# Pairing strands and packing helices on a Fis family regulator

A binder at this site has to solve two chemical problems at once. Exposed backbone needs hydrogen-bond partners in the right orientation, while nearby leucines and isoleucines offer a greasy surface bordered by charges. The target is a Fis family transcriptional regulator from Cyanobacteriota, possibly just one domain of it, and the binder is a 94-residue miniprotein. Every structure and binding effect described here is a computed prediction, not a measurement.

Target: MDPITLATIALTLIATKATEKVGEKIGEGAIASGKRLLEVLRRKSPDTVKRLEAAKNPEVIDAEIIEEVKQVAASDPEVQAAVDATAQAMQQQLGTVVNQTQLAEKIGILIQGGYNPITIDKFEV

Starting binder: SKYYLVALFDGNFFYLPKKDKLDNPDEFVDAVFIIVLFRLLQKGFDVSKLSKKEKKILKKAIKKILKKEGDNFVDNIKSNIEEAAKEFLKLISQ

Folding the sequences together gives this model.
């Protein structure tokens, strides 16, 4: 999982106050780094923080938010550094991204591309 | 962006396409189908022996819940995946 995605997961959990429910799954280091990143984002991109805080379900992350964090980090070295620190802390805490391609192969379904979309025609058996 | 990243079932992550970004809405059902099969695998179901009939039953269960939930499907994704898995298991036991 790439650094921007890892950092955005932490941001979403912290911004929505969901770390109390899953704090055992992301450690103190990831929470601390993610809080610092969120503080930097409040100064650099307050609209991004508003979107993060408005998430209805912290378990569902819109890829638009991931892309927005990527763009802000690409244009601001302070944001990029905070992203990298958060991503490093998160990489030690999370389980694996499910390889949906491997799962589909085990059950006879072919998933296309770097995800989006999955073809129904290839599943019809 | 054309997708969601969804954290489900003991820290596993799945890509889920946005329904309104798909040319064929049945592709959304197929994406959900994969996630439900992962949940069935966690429950001990042998997904490697899933027949064509059983795949159709699961697809119908997903479509039923998608129709019921409408615009709330993704917001309630965890409960909807669980309900689809339970509906499937009920239907194949008949």
């Amino acid at each position: 999982m790439d650094p921007i995605t890892l950092a955005t997961i932490a941001l979403t959990l912290i911004a929505t106050k969901a770390t109390e429910k899953v704090g055992e799954k992301i450690g103190e280091g990831a929470i601390a780094s993610g809080k610092r990143l969120l503080e930097v984002l409040r100064r650099k991109s307050p609209d991004t923080v508003k979107r993060l805080e408005a998430a209805k379900n912290p378990e569902v992350i819109d890829a638009e938010i991931i892309e927005e964090v990527k763009q802000v980090a690409a244009s601001d070295p302070e944001v990029q550094a905070a992203v990298d620190a958060t991503a490093q802390a998160m990489q030690q805490q999370l389980g694996t991204v499910v390889n949906q391609t491997q799962l589909a192969e085990k059950i006879g379904i072919l998933i296309q591309g770097g995800y989006n979309p999955i073809t129904i025609d290839k599943f019809e058996v | 962006s054309k997708y969601y990243l969804v954290a489900l079932f003991d820290g596993n992550f799945f890509y889920l396409p946005k329904k309104d970004k798909l040319d064929n809405p049945d592709e959304f059902v197929d994406a959900v189908f994969i996630i439900v099969l992962f949940r069935l695998l966690q429950k001990g179901f042998d997904v490697s022996k899933l027949s064509k009939k059983e795949k159709k039953i699961l697809k119908k269960a997903i479509k039923k819940i998608l129709k019921k939930e409408g615009d709330n499907f993704v917001d309630n994704i965890k409960s909807n995946i669980e309900e689809a898995a339970k509906e499937f298991l009920k239907l194949i036991s008949q």

In the starting model, the binder's first strand pairs with the target's Glu59 to Ala63, its second strand runs beside the target's Val98, and its first helix rests against the target's Leu103 and Ile107. Each variant is built on the current lead, the best design so far, and compared with it. Changes always refer to the binder.

## Y4K, F33Y and S48W

This variant underperforms the start in silico by a wide margin. Originally, the binder's strand residue Tyr4 lies against the target's Val60 and Asp62, its Phe33 meets target Phe123, and its Ser48 grazes target Lys106. No reliable complex emerges after the changes, so none can be singled out.

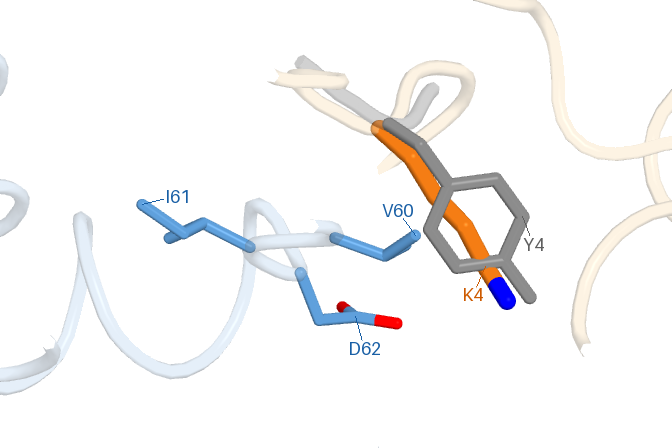
Y4K beside target Val60, Ile61 and Asp62, with the old side chain gray, the new one orange and target residues blue. In every panel, a dashed line is a polar contact in that particular model; the description keeps to bonds found in a majority of the models.

## F14M and K59V

Predicted affinity increases, and this variant becomes the current lead. On the binder's second strand, Met14 touches target Val98 and Gln100 just as phenylalanine did. Neither lysine nor valine at binder position 59 makes a lasting contact. Nearby, binder Phe13 gains a backbone hydrogen bond to target Thr96. Perhaps the flexible methionine lets the strand settle, though the two changes are not tested separately.

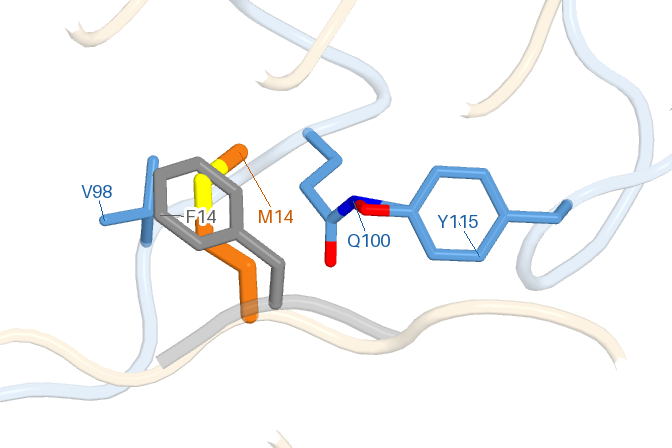
F14M with target Val98, Gln100 and Tyr115.

## L8Q, F13D and K18N

With these changes, predicted affinity decreases sharply. The lead's Phe13 nestles among target Met1, Ile9, Leu94 and Val97, and its Lys18 forms salt bridges with target Asp62 and Glu64. Binder Leu8 has no steady partner. The variant cannot be placed with confidence, plausibly because it puts a charge in a greasy pocket while removing a useful one elsewhere.

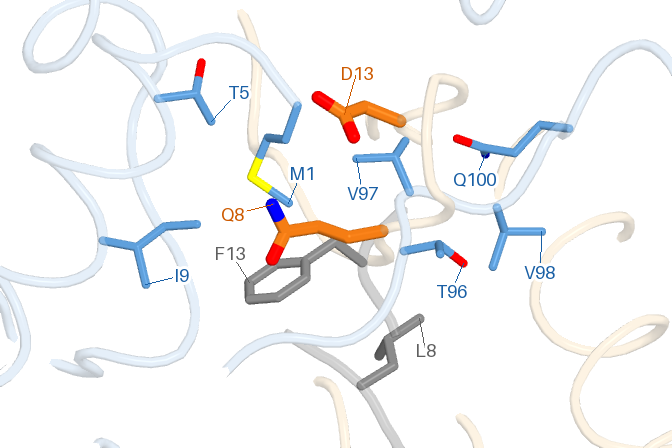
F13D and L8Q overlaid on the earlier pose, near target Met1, Ile9 and Val97.

## L8K, G11L and D75Y

The variant heavily underperforms in silico. In the lead, binder Gly11 and Asp75 make backbone hydrogen bonds with target Gly95 and Asn57, respectively. Leucine may not tolerate the backbone shape that glycine allows, but without a trustworthy pose, the other changes remain suspects too.

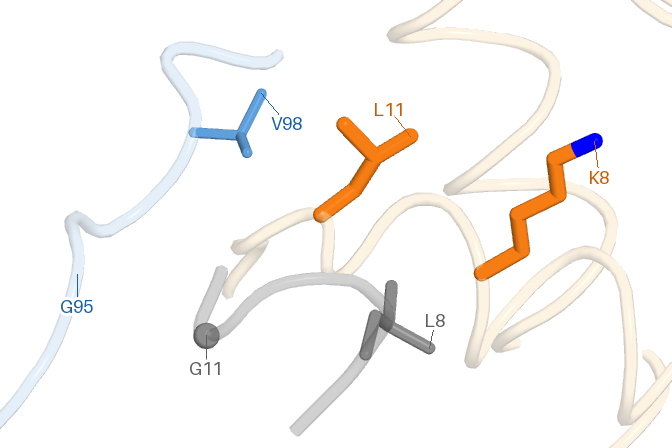
G11L and L8K overlaid on the earlier pose, with target Gly95 and Val98.

## Y15N, F33Y and V47A

A large decrease in predicted affinity follows. The lead's Tyr15 covers target Val97, its Phe33 meets target Ile107 and Ile109, and its Val47 also touches Ile107. Each replacement is smaller or more polar, so weaker hydrophobic packing may explain why no dependable complex forms.

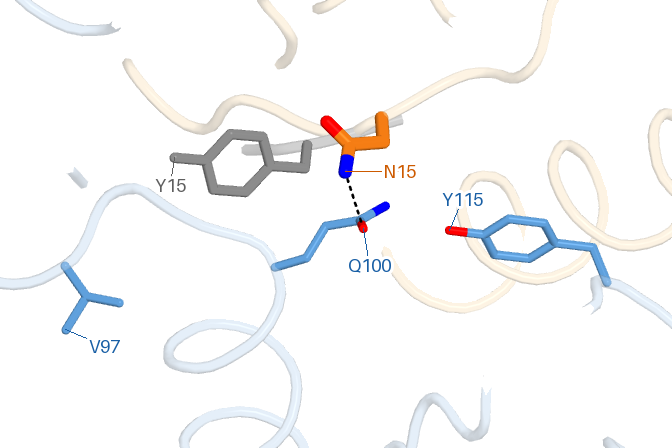
Y15N with target Val97, Gln100 and Tyr115.

## F33I, V47M and K63R

Predicted affinity is essentially unchanged, and the lead stays. On the binder's first helix, Ile33 keeps target Ile109 but loses Ile107, which the binder's Met47 touches as valine did. Binder position 63 stays clear of the target. Swapping one nonpolar side chain for another appears tolerable here.

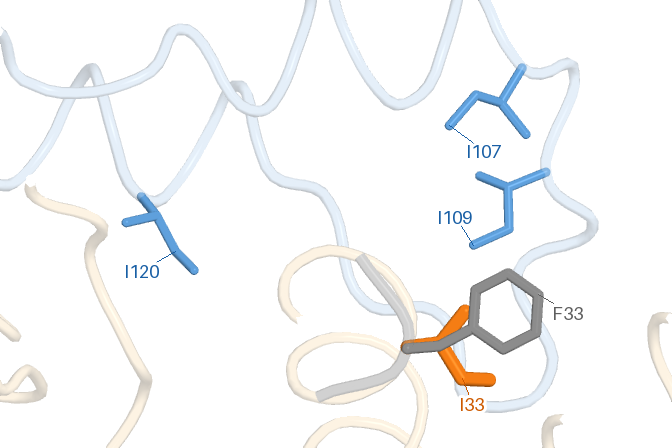
F33I with target Ile107, Ile109 and Ile120.

## L16M, L37R and S48P

This combination underperforms in silico. Binder Arg37 still reaches target Ile107, but brings a charge to a surface that leucine covered. Binder Met16 makes no steady contact, and Pro48 gives up serine's faint one. The pose shifts, and binder Met14 loses target Val98 and Gln100.

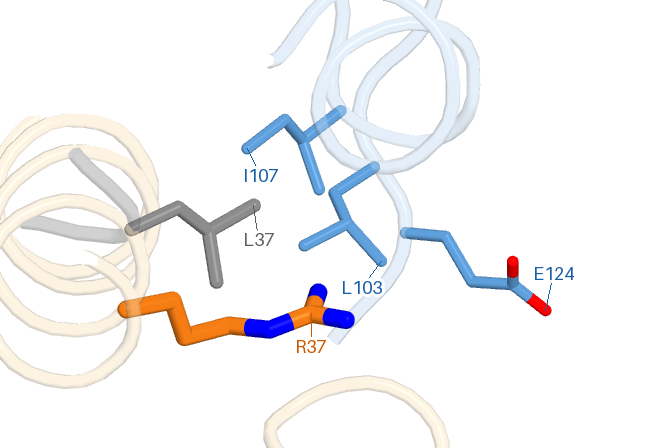
L37R with target Leu103, Ile107 and Glu124.

## F13Y, M14Y and E27I

Here predicted affinity decreases steeply. Two neighboring residues on the binder's second strand change together: Phe13 in the hydrophobic pocket and Met14 against target Val98 and Gln100. Binder Glu27 only brushes target Ile118. Crowding along the strand is possible, but the variant's pose is too uncertain to tell.

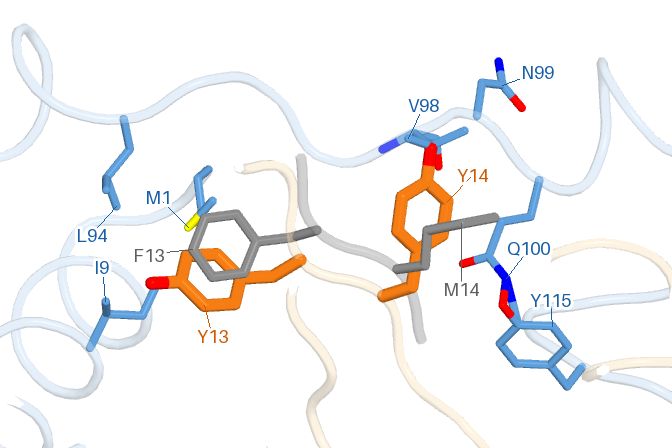
F13Y and M14Y overlaid on the earlier pose, near target Ile9, Leu94, Val98 and Gln100.

## F13Y, Y15W and A31M

This variant outperforms the current lead in silico and replaces it. Binder Tyr13 retains target Met1, Ile9 and Leu94, along with the backbone pairing, so tyrosine can fit this pocket. The binder's larger Trp15 spans target Val97 and Ile66, extending the nonpolar contact, although the position's hydrogen bond to Gln100 is gone. As the pose shifts, binder position 31 moves from target Tyr115 to Gln100. Tryptophan's reach is an appealing explanation, but the credit is shared.

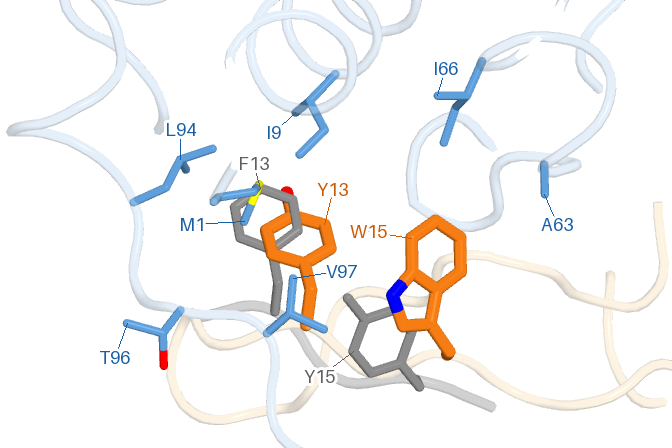
F13Y and Y15W with target Met1, Ile9, Ile66, Leu94 and Val97.

## K18Y and K55W

The result is a large decrease in predicted affinity. Binder Tyr18 offers target Asp62 a hydrogen bond in place of a salt bridge. On the second helix, Trp55 finds target Ile111, where lysine only skimmed Ile118. However, the binder shifts and loses its hydrogen bonds to target Thr96. The new packing seems a poor trade.

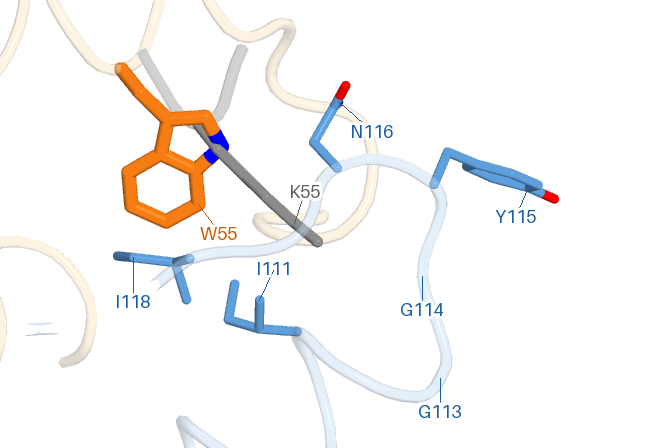
K55W with target Ile111, Tyr115 and Ile118.

## L5K, D26N and F38L

These changes badly underperform in silico, leaving no convincing pose. The lead's Leu5 sits against target Ile9 and Ile66, an unwelcoming spot for lysine, and its Phe38 spans target Leu103, Lys106 and Ile107. Neutralizing binder Asp26 might ease repulsion from target Asp121, but any such benefit is swamped.

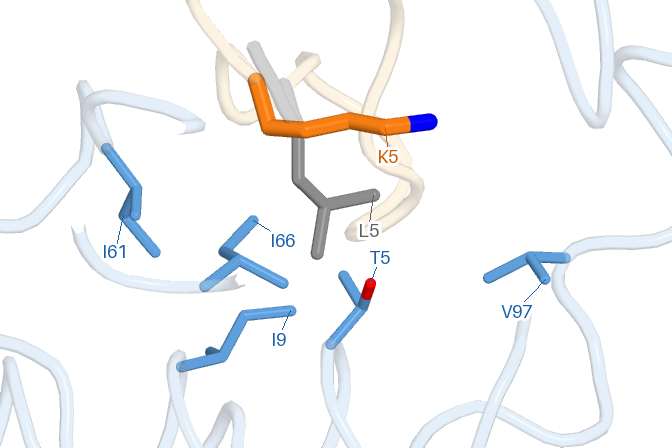
L5K with target Ile9, Ile61 and Ile66.

## L37D and K55S

Predicted affinity decreases greatly. The binder's Leu37 lay against target Ile107 and Ile109, whereas neither Asp37 nor Ser55 holds a contact. The pose moves, and backbone bonds to target Gly95 and Thr96 disappear. Together with the arginine variant, this suggests that a charge of either sign suits position 37 poorly.

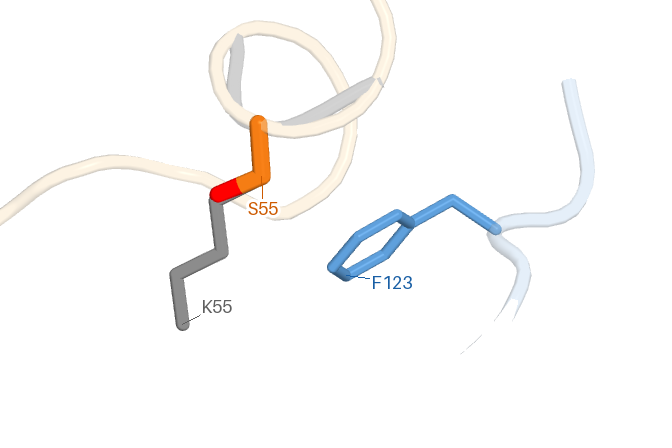
K55S with target Phe123, the old binder overlaid on the new pose.

## V6K and F38W

This pair falls far behind the lead in predicted affinity. Binder Val6 scarcely reaches target Glu59, while Phe38 lies across the target helix bearing Leu103 and Ile107. Tryptophan may be too bulky, or lysine may unsettle the first strand. With no reliable pose, the question stays open.

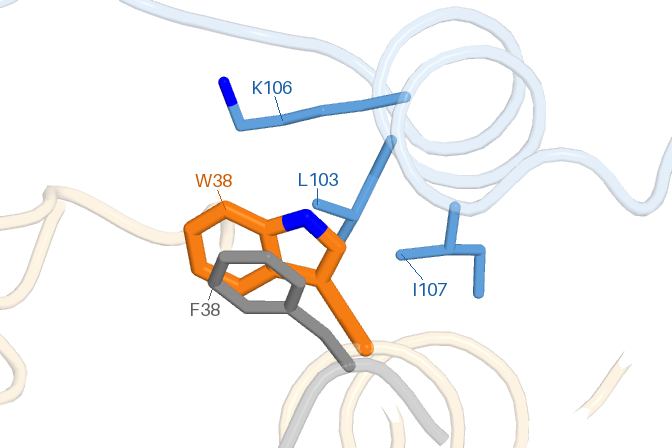
F38W overlaid on the earlier pose, with target Leu103, Lys106 and Ile107.

## A7R, M31A and V59K

Predicted affinity increases, making this variant the current lead. Binder Arg7 keeps alanine's backbone bond to target Glu59 and adds salt bridges to both Glu59 and Glu24, a natural match for this acidic patch. The other changes restore starting residues: binder Ala31 still touches target Gln100, and binder Lys59 now rests on target Val125. The pose also shifts, pairing binder Trp15 with the backbone of target Val98. Arginine is the likeliest contributor, though it is not tested alone.

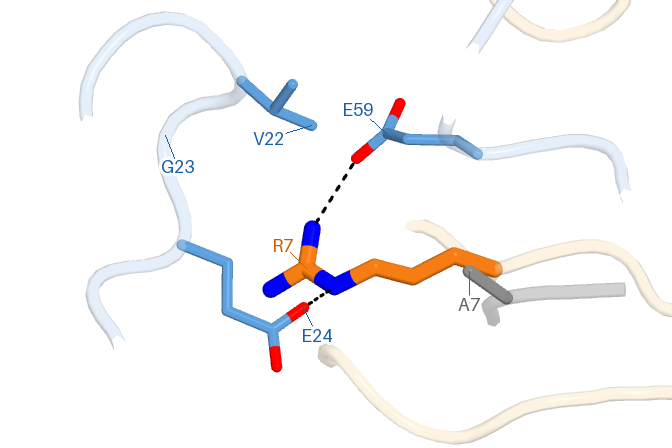
A7R with target Val22, Gly23, Glu24 and Glu59.

## L5A, K18L and L41I

In silico, this variant underperforms severely and has no credible pose. Alanine probably cannot reach target Ile9 and Ile66 as binder Leu5 does, and Leu18 cannot form a salt bridge with target Asp62. The branching of binder Ile41 may also disturb leucine's fit against target Ile107, Leu110 and Ile111.

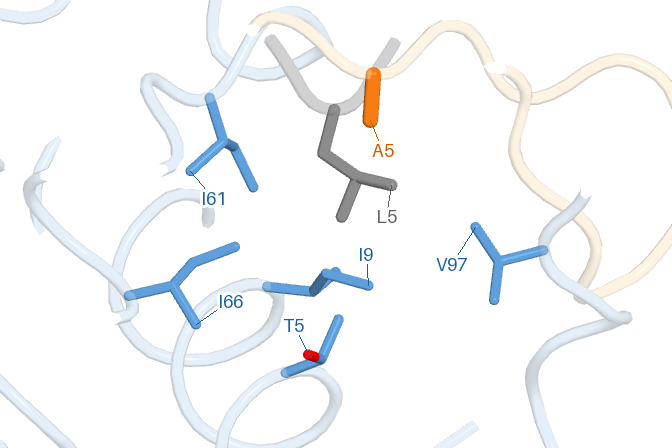
L5A overlaid on the earlier pose, with target Ile9, Ile61 and Ile66.

## L5V, Y13F and F38K

Predicted affinity decreases. Binder Val5 keeps its backbone bond to target Ile61 but loses Ile9 and Ile66. Binder Phe13 lacks the hydrogen bond that tyrosine makes to target Glu24 in the lead, and also loses Met1 and Thr96. Binder Lys38 retains target Leu103 and Ile107 but not Lys106, whose like charge may repel it. Any of these losses could contribute.

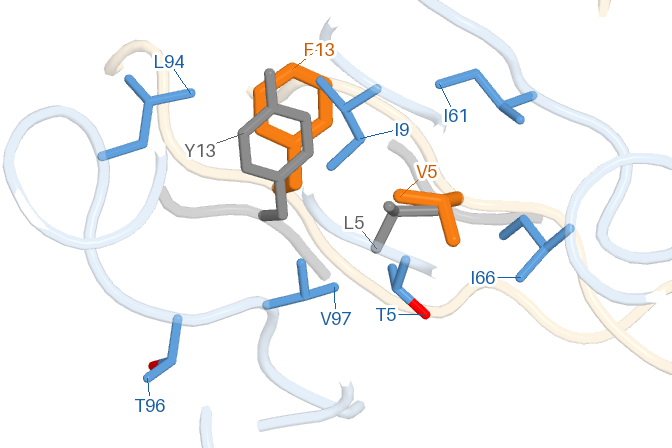
Y13F and L5V with target Ile9, Ile66, Leu94 and Thr96.

## What the predictions favor

The best design is the variant made with A7R, M31A and V59K. It differs from the start by A7R, F13Y, F14M and Y15W, and far outperforms it in silico, with a confidently modeled interface.

Final binder: SKYYLVRLFDGNYMWLPKKDKLDNPDEFVDAVFIIVLFRLLQKGFDVSKLSKKEKKILKKAIKKILKKEGDNFVDNIKSNIEEAAKEFLKLISQ

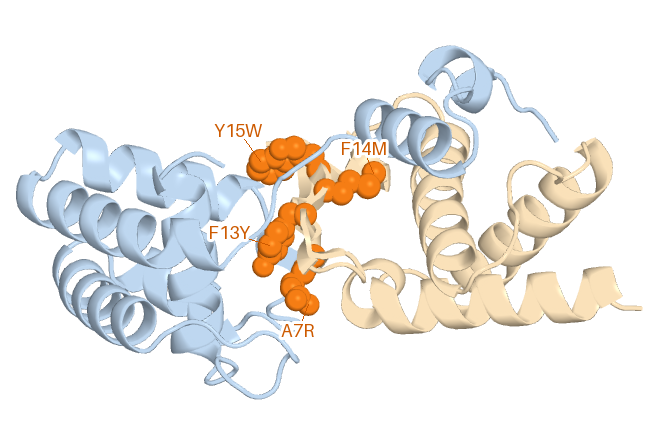
The final complex, with the target pale blue, the binder pale orange and side chains that differ from the start as orange spheres.

The predictions favor two binder strands paired with the target's backbone, around Ile61 and Val98. On those strands, they favor leucine at position 5 against target Ile9 and Ile66, tyrosine at 13 in the pocket by target Leu94, methionine at 14 and tryptophan at 15. Positive charges belong at binder positions 7 and 18, facing target Glu24, Glu59 and Asp62. The binder's first helix does best with Leu37, Phe38 and Leu41 kept hydrophobic, the last two covering the target from Leu103 to Ile111.

Because the changes come in groups, these preferences are inferences. They argue against shrinking binder Leu5, replacing Lys18 or Phe38, or placing charges at positions 5, 13 and 37, and against seeking extra packing at the expense of strand pairing.